Q: The target is the quinol monooxygenase YgiN from Pedobacter cryoconitis: MITYITKFQSDGAESSAALKSIFAELQKNTPLEPGCISYQVYTTENHPDLFYILEKWQSQQDFEGHLEVIRAGSYIEKASEYITEAIESIKLLEFN

The starting nanobody is: QVQLVETGGGLVQPGGSLRLSCAASGFRFRMTDMGWARQVPGKGLEWVSYIDTNNDTDYQDSVKGRFTISRDNAKSTVYLQMNSLKPEDTAVYYCATVAKLDDGDVWFFSWGQGTQVTVSS

Predicted structure:
Amino acid sequence: MITYITKFQSDGAESSAALKSIFAELQKNTPLEPGCISYQVYTTENHPDLFYILEKWQSQQDFEGHLEVIRAGSYIEKASEYITEAIESIKLLEFN
Amino acid sequence: QVQLVETGGGLVQPGGSLRLSCAASGFRFRMTDMGWARQVPGKGLEWVSYIDTNNDTDYQDSVKGRFTISRDNAKSTVYLQMNSLKPEDTAVYYCATVAKLDDGDVWFFSWGQGTQVTVSS
């Protein structure tokens, strides 16, 4: 099982709304992809322009299949118009 | 629409140097991690170098100390300086938008048509 958390930082209501539109499409469609265990966008209580995506995949290969979907839809380039920091994605390991 | 145009390839003798350039448009370049990949004939695409939006860089082991990646955000251009070239560096070189995965692999999202580098006597 592969877990990633990805941070998106924006700088205002218009940019955040545009990101949310992108995220809504991804959150709707990504669970239908092979090996997707979960895919969830999080907003924050006190930071309205800060977003996280927590995603879990059965295998690294399934996650890489998702990256092909991201590439085909140009999602990285689309999101680049609305962020103020580079997209940060970190692989998570369970704490035991 | 995303466009990446590589230039600067050519024929060079072993030990020689080339500088590749990549002109980017259609996205916010300064907010996007960039990199170079290469395709050796008959083989898959392999990562060469990566530069993030903070100008932090990394290189595949086989090119470390010989290749230098840089970016100019004002010109939306990424460069690859290639020194001490070897015959095994012969490939089509692609400029790409990238993300570096935690396992060390570099994933490519958009890339250009490529520029041929041939290192031969």
């Amino acid at each position: 099982m592969i877990t990633y958390i990805t941070k998106f930082q924006s700088d205002g209501a218009e940019s955040s709304a545009a990101l949310k539109s992108i995220f809504a499409e991804l959150q709707k469609n990504t669970p239908l992809e092979p090996g997707c265990i979960s895919y969830q966008v999080y907003t924050t209580e006190n930071h309205p322009d800060l977003f996280y995506i927590l995603e879990k995949w059965q295998s690294q290969q399934d996650f890489e299949g998702h990256l092909e979907v991201i590439r085909a839809g140009s999602y990285i380039e689309k999101a680049s118009e609305y962020i103020t920091e580079a997209i940060e994605s970190i692989k998570l390991l369970e704490f035991n | 629409q995303v466009q990446l145009v590589e230039t600067g390839g050519g024929l060079v003798q072993p030990g020689g140097s080339l500088r590749l350039s990549c002109a980017a448009s259609g996205f916010r370049f300064r907010m996007t991690d960039m990199g170079w990949a290469r395709q050796v004939p008959g083989k898959g695409l392999e990562w060469v170098s990566y530069i993030d939006t903070n100008n932090d860089t990394d290189y595949q082991d086989s090119v470390k100390g010989r290749f230098t990646i840089s970016r100019d955000n004002a010109k939306s251009t990424v460069y690859l300086q290639m020194n001490s070239l070897k015959p095994e560096d012969t490939a089509v070189y692609y400029c790409a938008t990238v993300a570096k995965l935690d396992d060390g692999d570099v994933w490519f999202f958009s890339w250009g048509q490529g520029t041929q580098v041939t290192v031969s006597s």

A: All structures and binding changes here are computational predictions, not measurements.

Q: Numbering each chain sequentially, what does Phe108→Leu in the binder's CDR3 do?

A: It is expected to enhance affinity, and this variant becomes the incumbent, the design to beat. Both phenylalanine and leucine only graze target Arg71, so the contacts don't explain the gain.

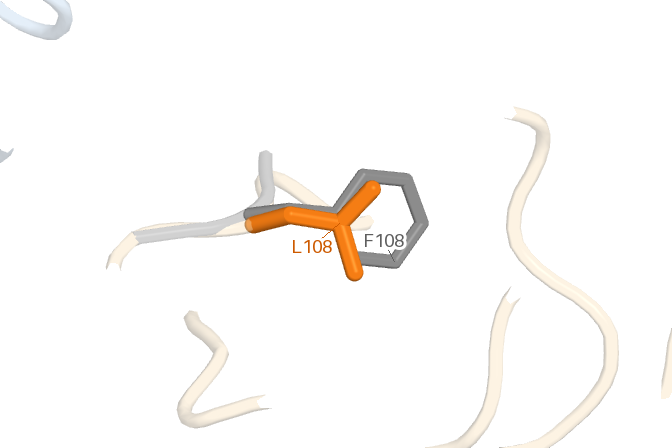
Phe108→Leu, with the old side chain gray and the new one orange; target residues are blue in close-ups, but none is near enough to appear here. Each close-up shows one of several predicted models, with close polar atoms joined by dashes; the text goes by what most predictions agree on, which may be fewer bonds.

Q: What about adding Arg28→Leu/Phe109→Tyr, in CDR1 and CDR3?

A: The modelled interaction gets much weaker, with no reliable pose. In the incumbent, Arg28 lies against target Ser80 and Glu81, hydrogen-bonds to both through its backbone, and reaches the backbone of target Glu81 and Ile83 with its side chain. Phe109 nestles among the target's helical Leu67, Ile70, Arg71 and Ile76. Leucine cannot make side-chain hydrogen bonds, and tyrosine brings a hydroxyl to a largely nonpolar patch, so either could be responsible.

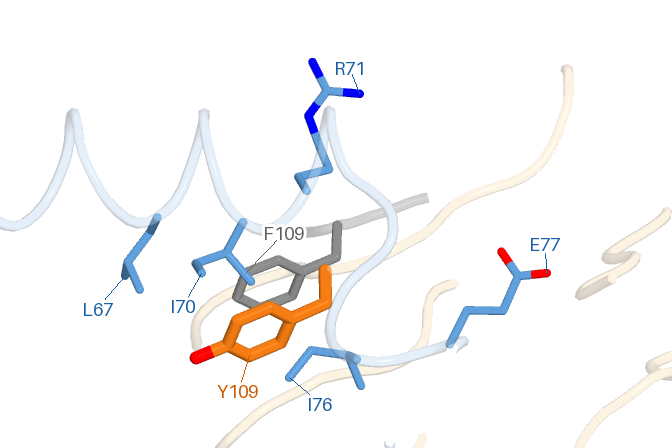
Phe109→Tyr beside target Leu67, Ile70, Arg71 and Ile76.

Q: How does Asp102→Asn/Ser110→Thr in CDR3 fare?

A: This pair is expected to reduce affinity. Asp102 rests against target Ile90 and Lys91, whereas the neutral asparagine hydrogen-bonds to target Tyr4 instead. Threonine adds a methyl group but keeps serine's hydrogen bond to target Glu77. The loss can't be assigned to either mutation alone.

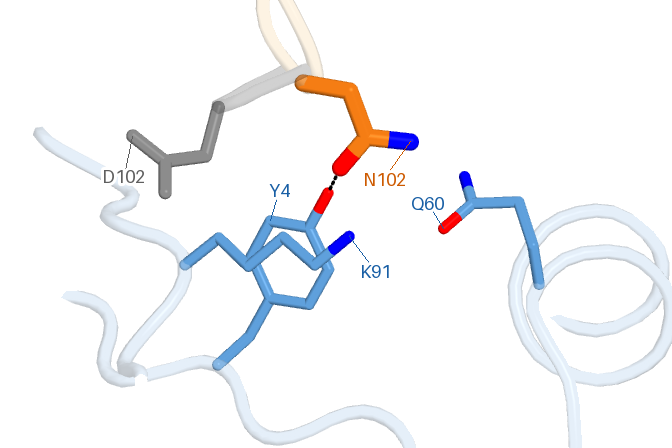
Asp102→Asn near target Tyr4, Gln60 and Lys91, with the old binder overlaid on the new pose.

Q: And Thr97→Gly, at the start of CDR3?

A: Affinity is expected to fall sharply. Thr97 both touches and hydrogen-bonds to Glu77 on a target helix, while the glycine variant cannot be placed with confidence. Removing the hydroxyl probably takes away an anchor to that carboxylate.

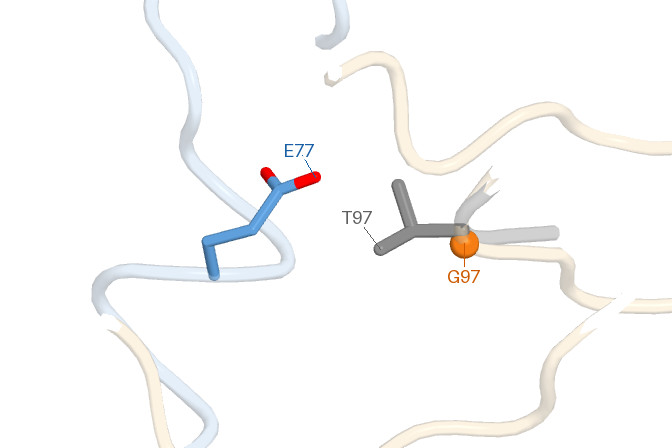
Thr97→Gly near target Glu77, overlaid on the earlier design's pose.

Q: What happens when Asp102→Lys reverses a charge?

A: The modelled interaction becomes far weaker. Aspartate sits against target Ile90 and Lys91, and with lysine no dependable pose emerges. A long, positive side chain may be repelled by Lys91.

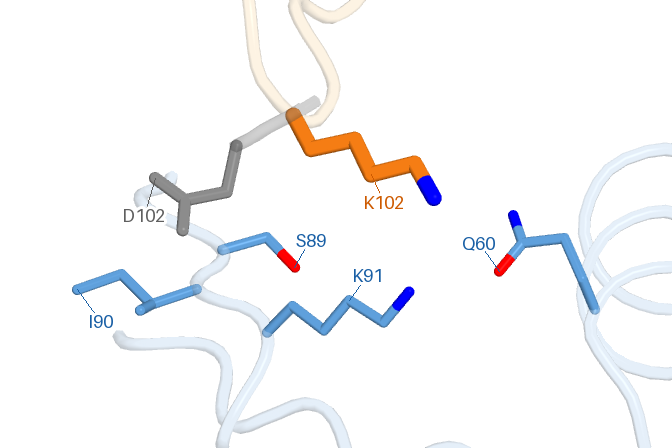
Asp102→Lys near target Ser89, Ile90 and Lys91, overlaid on the earlier design's pose.

Q: What does Arg28→Trp do in CDR1?

A: It is expected to reduce affinity greatly. Arginine's hydrogen bonds around target Ser80, Glu81 and Ile83 give way to an uncertain binding mode. A bulky, rigid ring plausibly fits badly where the two chains approach so closely.

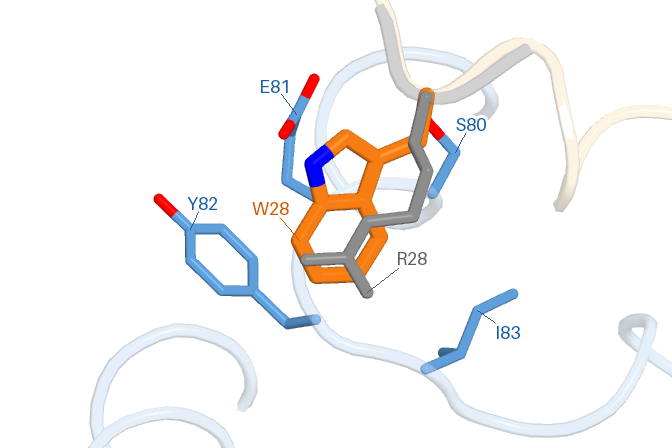
Arg28→Trp near target Ser80 through Ile83, overlaid on the earlier design's pose.

Q: And Thr97→Arg in CDR3?

A: The modelled interaction weakens drastically, and no convincing complex forms. Arginine could in principle pair with target Glu77, but the short threonine already reaches it. Together with the glycine result, this suggests the site needs a compact hydrogen-bonding group.

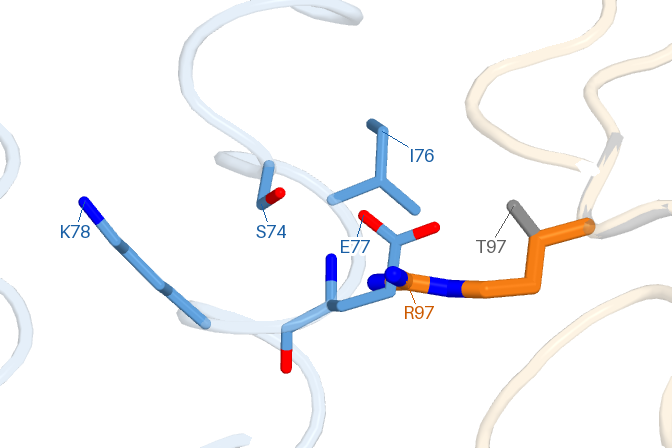
Thr97→Arg near target Ile76, Glu77 and Lys78, overlaid on the earlier design's pose.

Q: What comes of Met31→Val in CDR1?

A: It is expected to enhance affinity greatly, and joins Leu108 in the incumbent. Methionine lies against the target loop at Ile83, Thr84 and Glu85. Valine keeps those contacts and adds target Ser80. Its shorter, branched side chain may let CDR1 settle more snugly, with less flexibility to lose on binding.

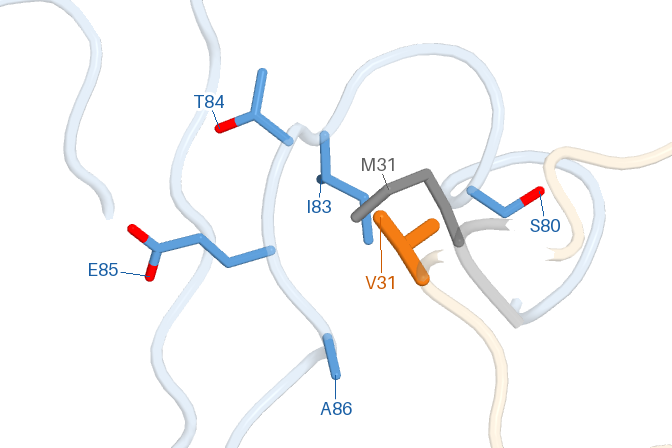
Met31→Val beside target Ser80, Ile83, Thr84 and Glu85.

Q: How about Asp102→Ser in CDR3?

A: Predicted affinity is essentially unchanged, so the incumbent keeps aspartate. Asp102 leans on Lys91 in a target strand, while serine only brushes it and target Tyr4. A negative charge seems dispensable here, even though lysine is poorly tolerated.

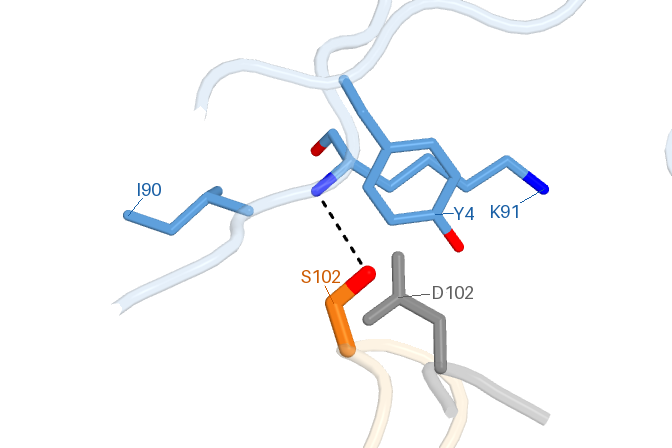
Asp102→Ser near target Tyr4, Ile90 and Lys91.

Q: What about Asp103→Asn/Trp107→Ala in the same loop?

A: The modelled interaction gets much weaker. Asparagine replaces a like-charge encounter with target Glu64 by a hydrogen bond, which looks favorable. However, Trp107 covers target Glu64 and Leu67, and alanine scarcely reaches Leu67. Lost aromatic packing is the likelier cause, though the pair doesn't isolate it.

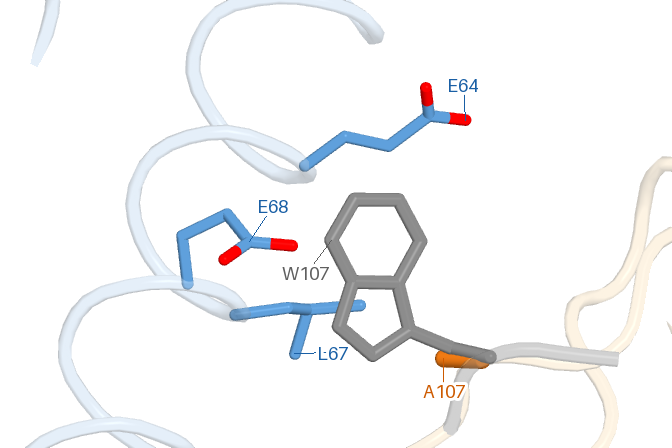
Trp107→Ala beside target Glu64, Leu67 and Glu68.

Q: What does Phe109→Tyr do by itself?

A: It is expected to reduce affinity steeply. Both rings contact target Ile70, Arg71 and Ile76, so no lost contact explains this. The added hydroxyl may be costly to bury or accommodate in that patch.

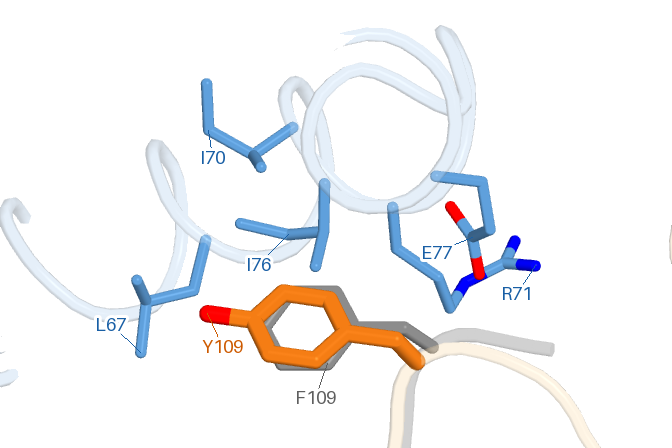
Phe109→Tyr among target Ile70, Arg71, Ile76 and Glu77.

Q: And Val31→Ala/Phe109→Ser?

A: A much weaker modelled interaction results, without a trustworthy pose. Val31 fits against target Ser80 and the following loop, and Phe109 against target Ile70, Arg71 and Ile76. Shrinking both presumably strips packing from CDR1 and CDR3 at once, though their shares are unknown.

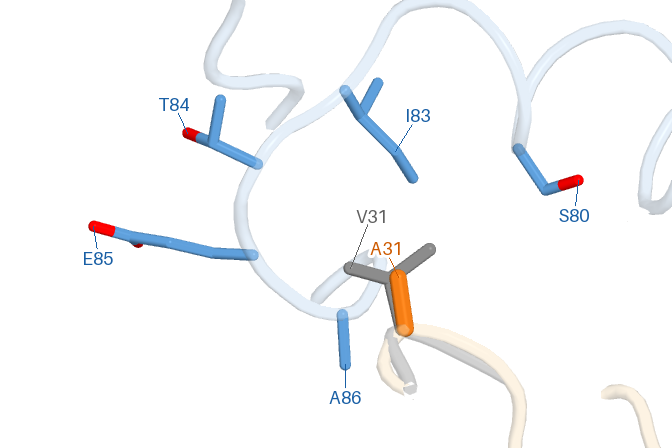
Val31→Ala near target Ser80 and Ile83 through Ala86, overlaid on the earlier design's pose.

Q: How does Phe109→Asn compare with the incumbent?

A: Expected affinity drops a long way. Asparagine still touches target Arg71 and Ile76 and gains a hydrogen bond to Glu77, but loses Ile70. A new polar bond apparently cannot replace the ring's hydrophobic surface.

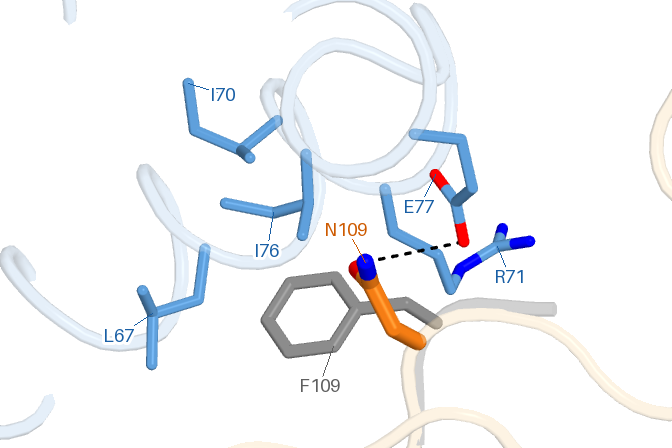
Phe109→Asn among target Ile70, Arg71, Ile76 and Glu77.

Q: What about Phe27→Gly/Arg30→Leu in CDR1?

A: The modelled interaction is far weaker, and the binder's placement becomes uncertain. In the incumbent, Phe27 rests on target Glu77, and Arg30 hydrogen-bonds to the backbone of target Thr84. The variant removes both the ring and the hydrogen-bond donor, and either loss could matter.

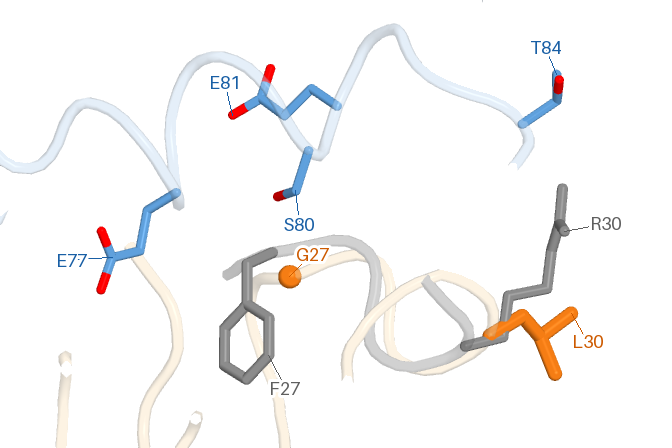
Phe27→Gly/Arg30→Leu near target Glu77, Ser80, Glu81 and Thr84.

Q: And Arg28→Asn/Trp107→Phe, in CDR1 and CDR3?

A: Together they are expected to enhance affinity, and both enter the incumbent. Asn28 retains the backbone hydrogen bonds to target Ser80 and Glu81, while its side chain bonds to the backbone of Ser80 instead of Glu81 and Ile83. Unlike leucine or tryptophan, it offers a small polar group, which may suit this spot.

Phe107 keeps target Leu67 and trades Glu64 for Glu68 and Arg71. Elsewhere, binder Leu108 gains a backbone hydrogen bond to target Arg71, and binder Leu101 loses touch with target Leu67. Neither mutation can be credited separately.

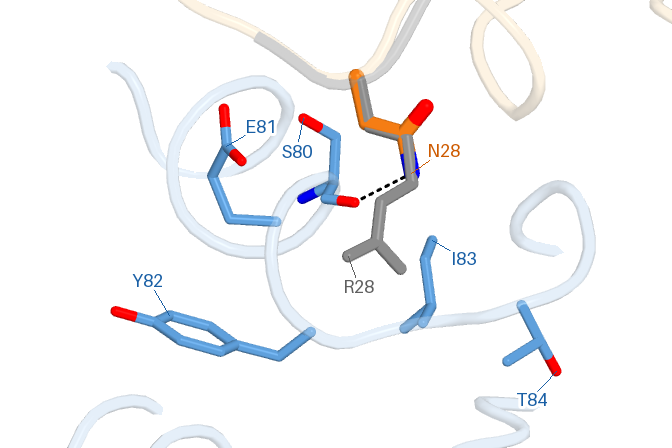
Arg28→Asn beside target Ser80, Glu81 and Ile83.

Q: What does Phe27→Gly do alone?

A: The modelled interaction gets weaker. The ring's contact with target Glu77 disappears, and glycine finds no lasting partner. Binder Asn28 also loses its backbone bonds to target Ser80 and Glu81, and binder Thr97 its bond to Glu77. Phe27 therefore seems to hold its neighbors in position.

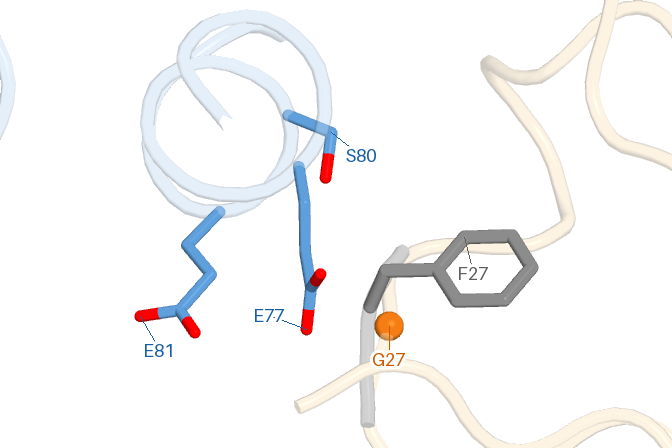
Phe27→Gly near target Glu77, Ser80 and Glu81.

Q: How does Asp102→Ser/Phe109→Met in CDR3 turn out?

A: It is expected to reduce affinity. Serine keeps the hydrogen bond to target Lys91's backbone but not the packing. Methionine touches target Leu67 and Arg71, giving up Ile70 and Ile76.

Nearby contacts shift too: binder Leu101 moves from target Glu64 to Phe63 and Leu67, binder Phe107 leaves target Arg71, and binder Asp105 replaces Asp103 near target Glu64. Since Ser102 alone is neutral in an earlier incumbent, methionine is the more likely cause.

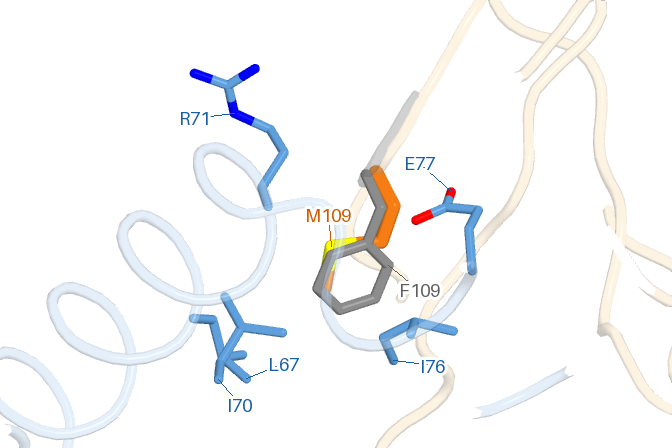
Phe109→Met among target Leu67, Ile70, Arg71 and Ile76.

Q: What about Leu108→Tyr?

A: The modelled interaction weakens. Both residues hydrogen-bond to target Arg71 through their backbone, so the contacts offer no explanation. Leucine does come out ahead of both aromatic residues tried here.

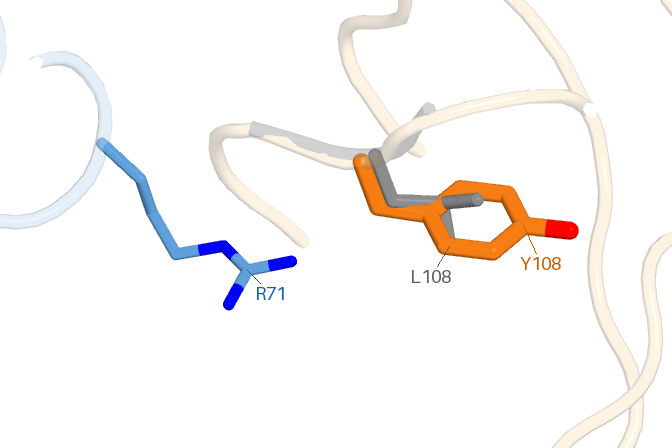
Leu108→Tyr beside target Arg71.

Q: And Leu101→Lys/Asp102→Glu in CDR3?

A: Expected affinity stays about level, and the incumbent stands. Lysine turns leucine's packing against target Glu64 into a salt bridge. Glutamate preserves aspartate's contacts with target Lys91 and also reaches Tyr4. The cost of drawing charged groups out of water may offset these additions.

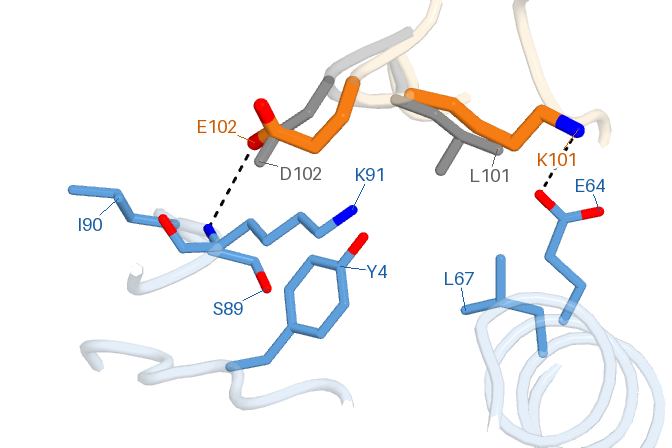
Leu101→Lys/Asp102→Glu near target Tyr4, Glu64 and Lys91.

Q: Which design is best overall?

A: It carries Arg28→Asn/Met31→Val/Trp107→Phe/Phe108→Leu. Its interface is confidently predicted, and its modelled interaction is much stronger than the starting nanobody's. Its sequence is: QVQLVETGGGLVQPGGSLRLSCAASGFNFRVTDMGWARQVPGKGLEWVSYIDTNNDTDYQDSVKGRFTISRDNAKSTVYLQMNSLKPEDTAVYYCATVAKLDDGDVFLFSWGQGTQVTVSS

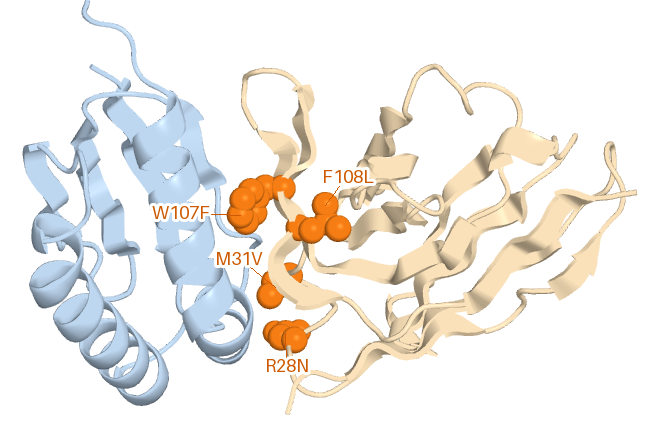
The final complex, with the target pale blue, the binder pale orange and side chains that differ from the start as orange spheres.

Q: What does this target want from a binder?

A: The predictions favor nonpolar packing on the target's helical surface from Leu67 to Ile76. Binder position 109 does best with phenylalanine, and every variant with tyrosine, asparagine, serine or methionine there falls behind. Beside it, the favored design has an aromatic ring at 107 and leucine at 108.

Target Glu77 appears to be a second anchor, held by binder Phe27 and the hydroxyls of Thr97 and Ser110. Along target Ser80 to Glu85, the preferred CDR1 has a compact valine at 31 and a polar residue at 28 that can bond to the target's backbone.

Binder position 102 is more forgiving, accepting serine, or glutamate alongside Lys101. The predictions argue against lysine at 102, tryptophan at 28, glycine at 27 or 97, and arginine at 97. They also give no reason to trade close nonpolar packing for an extra hydrogen bond or salt bridge.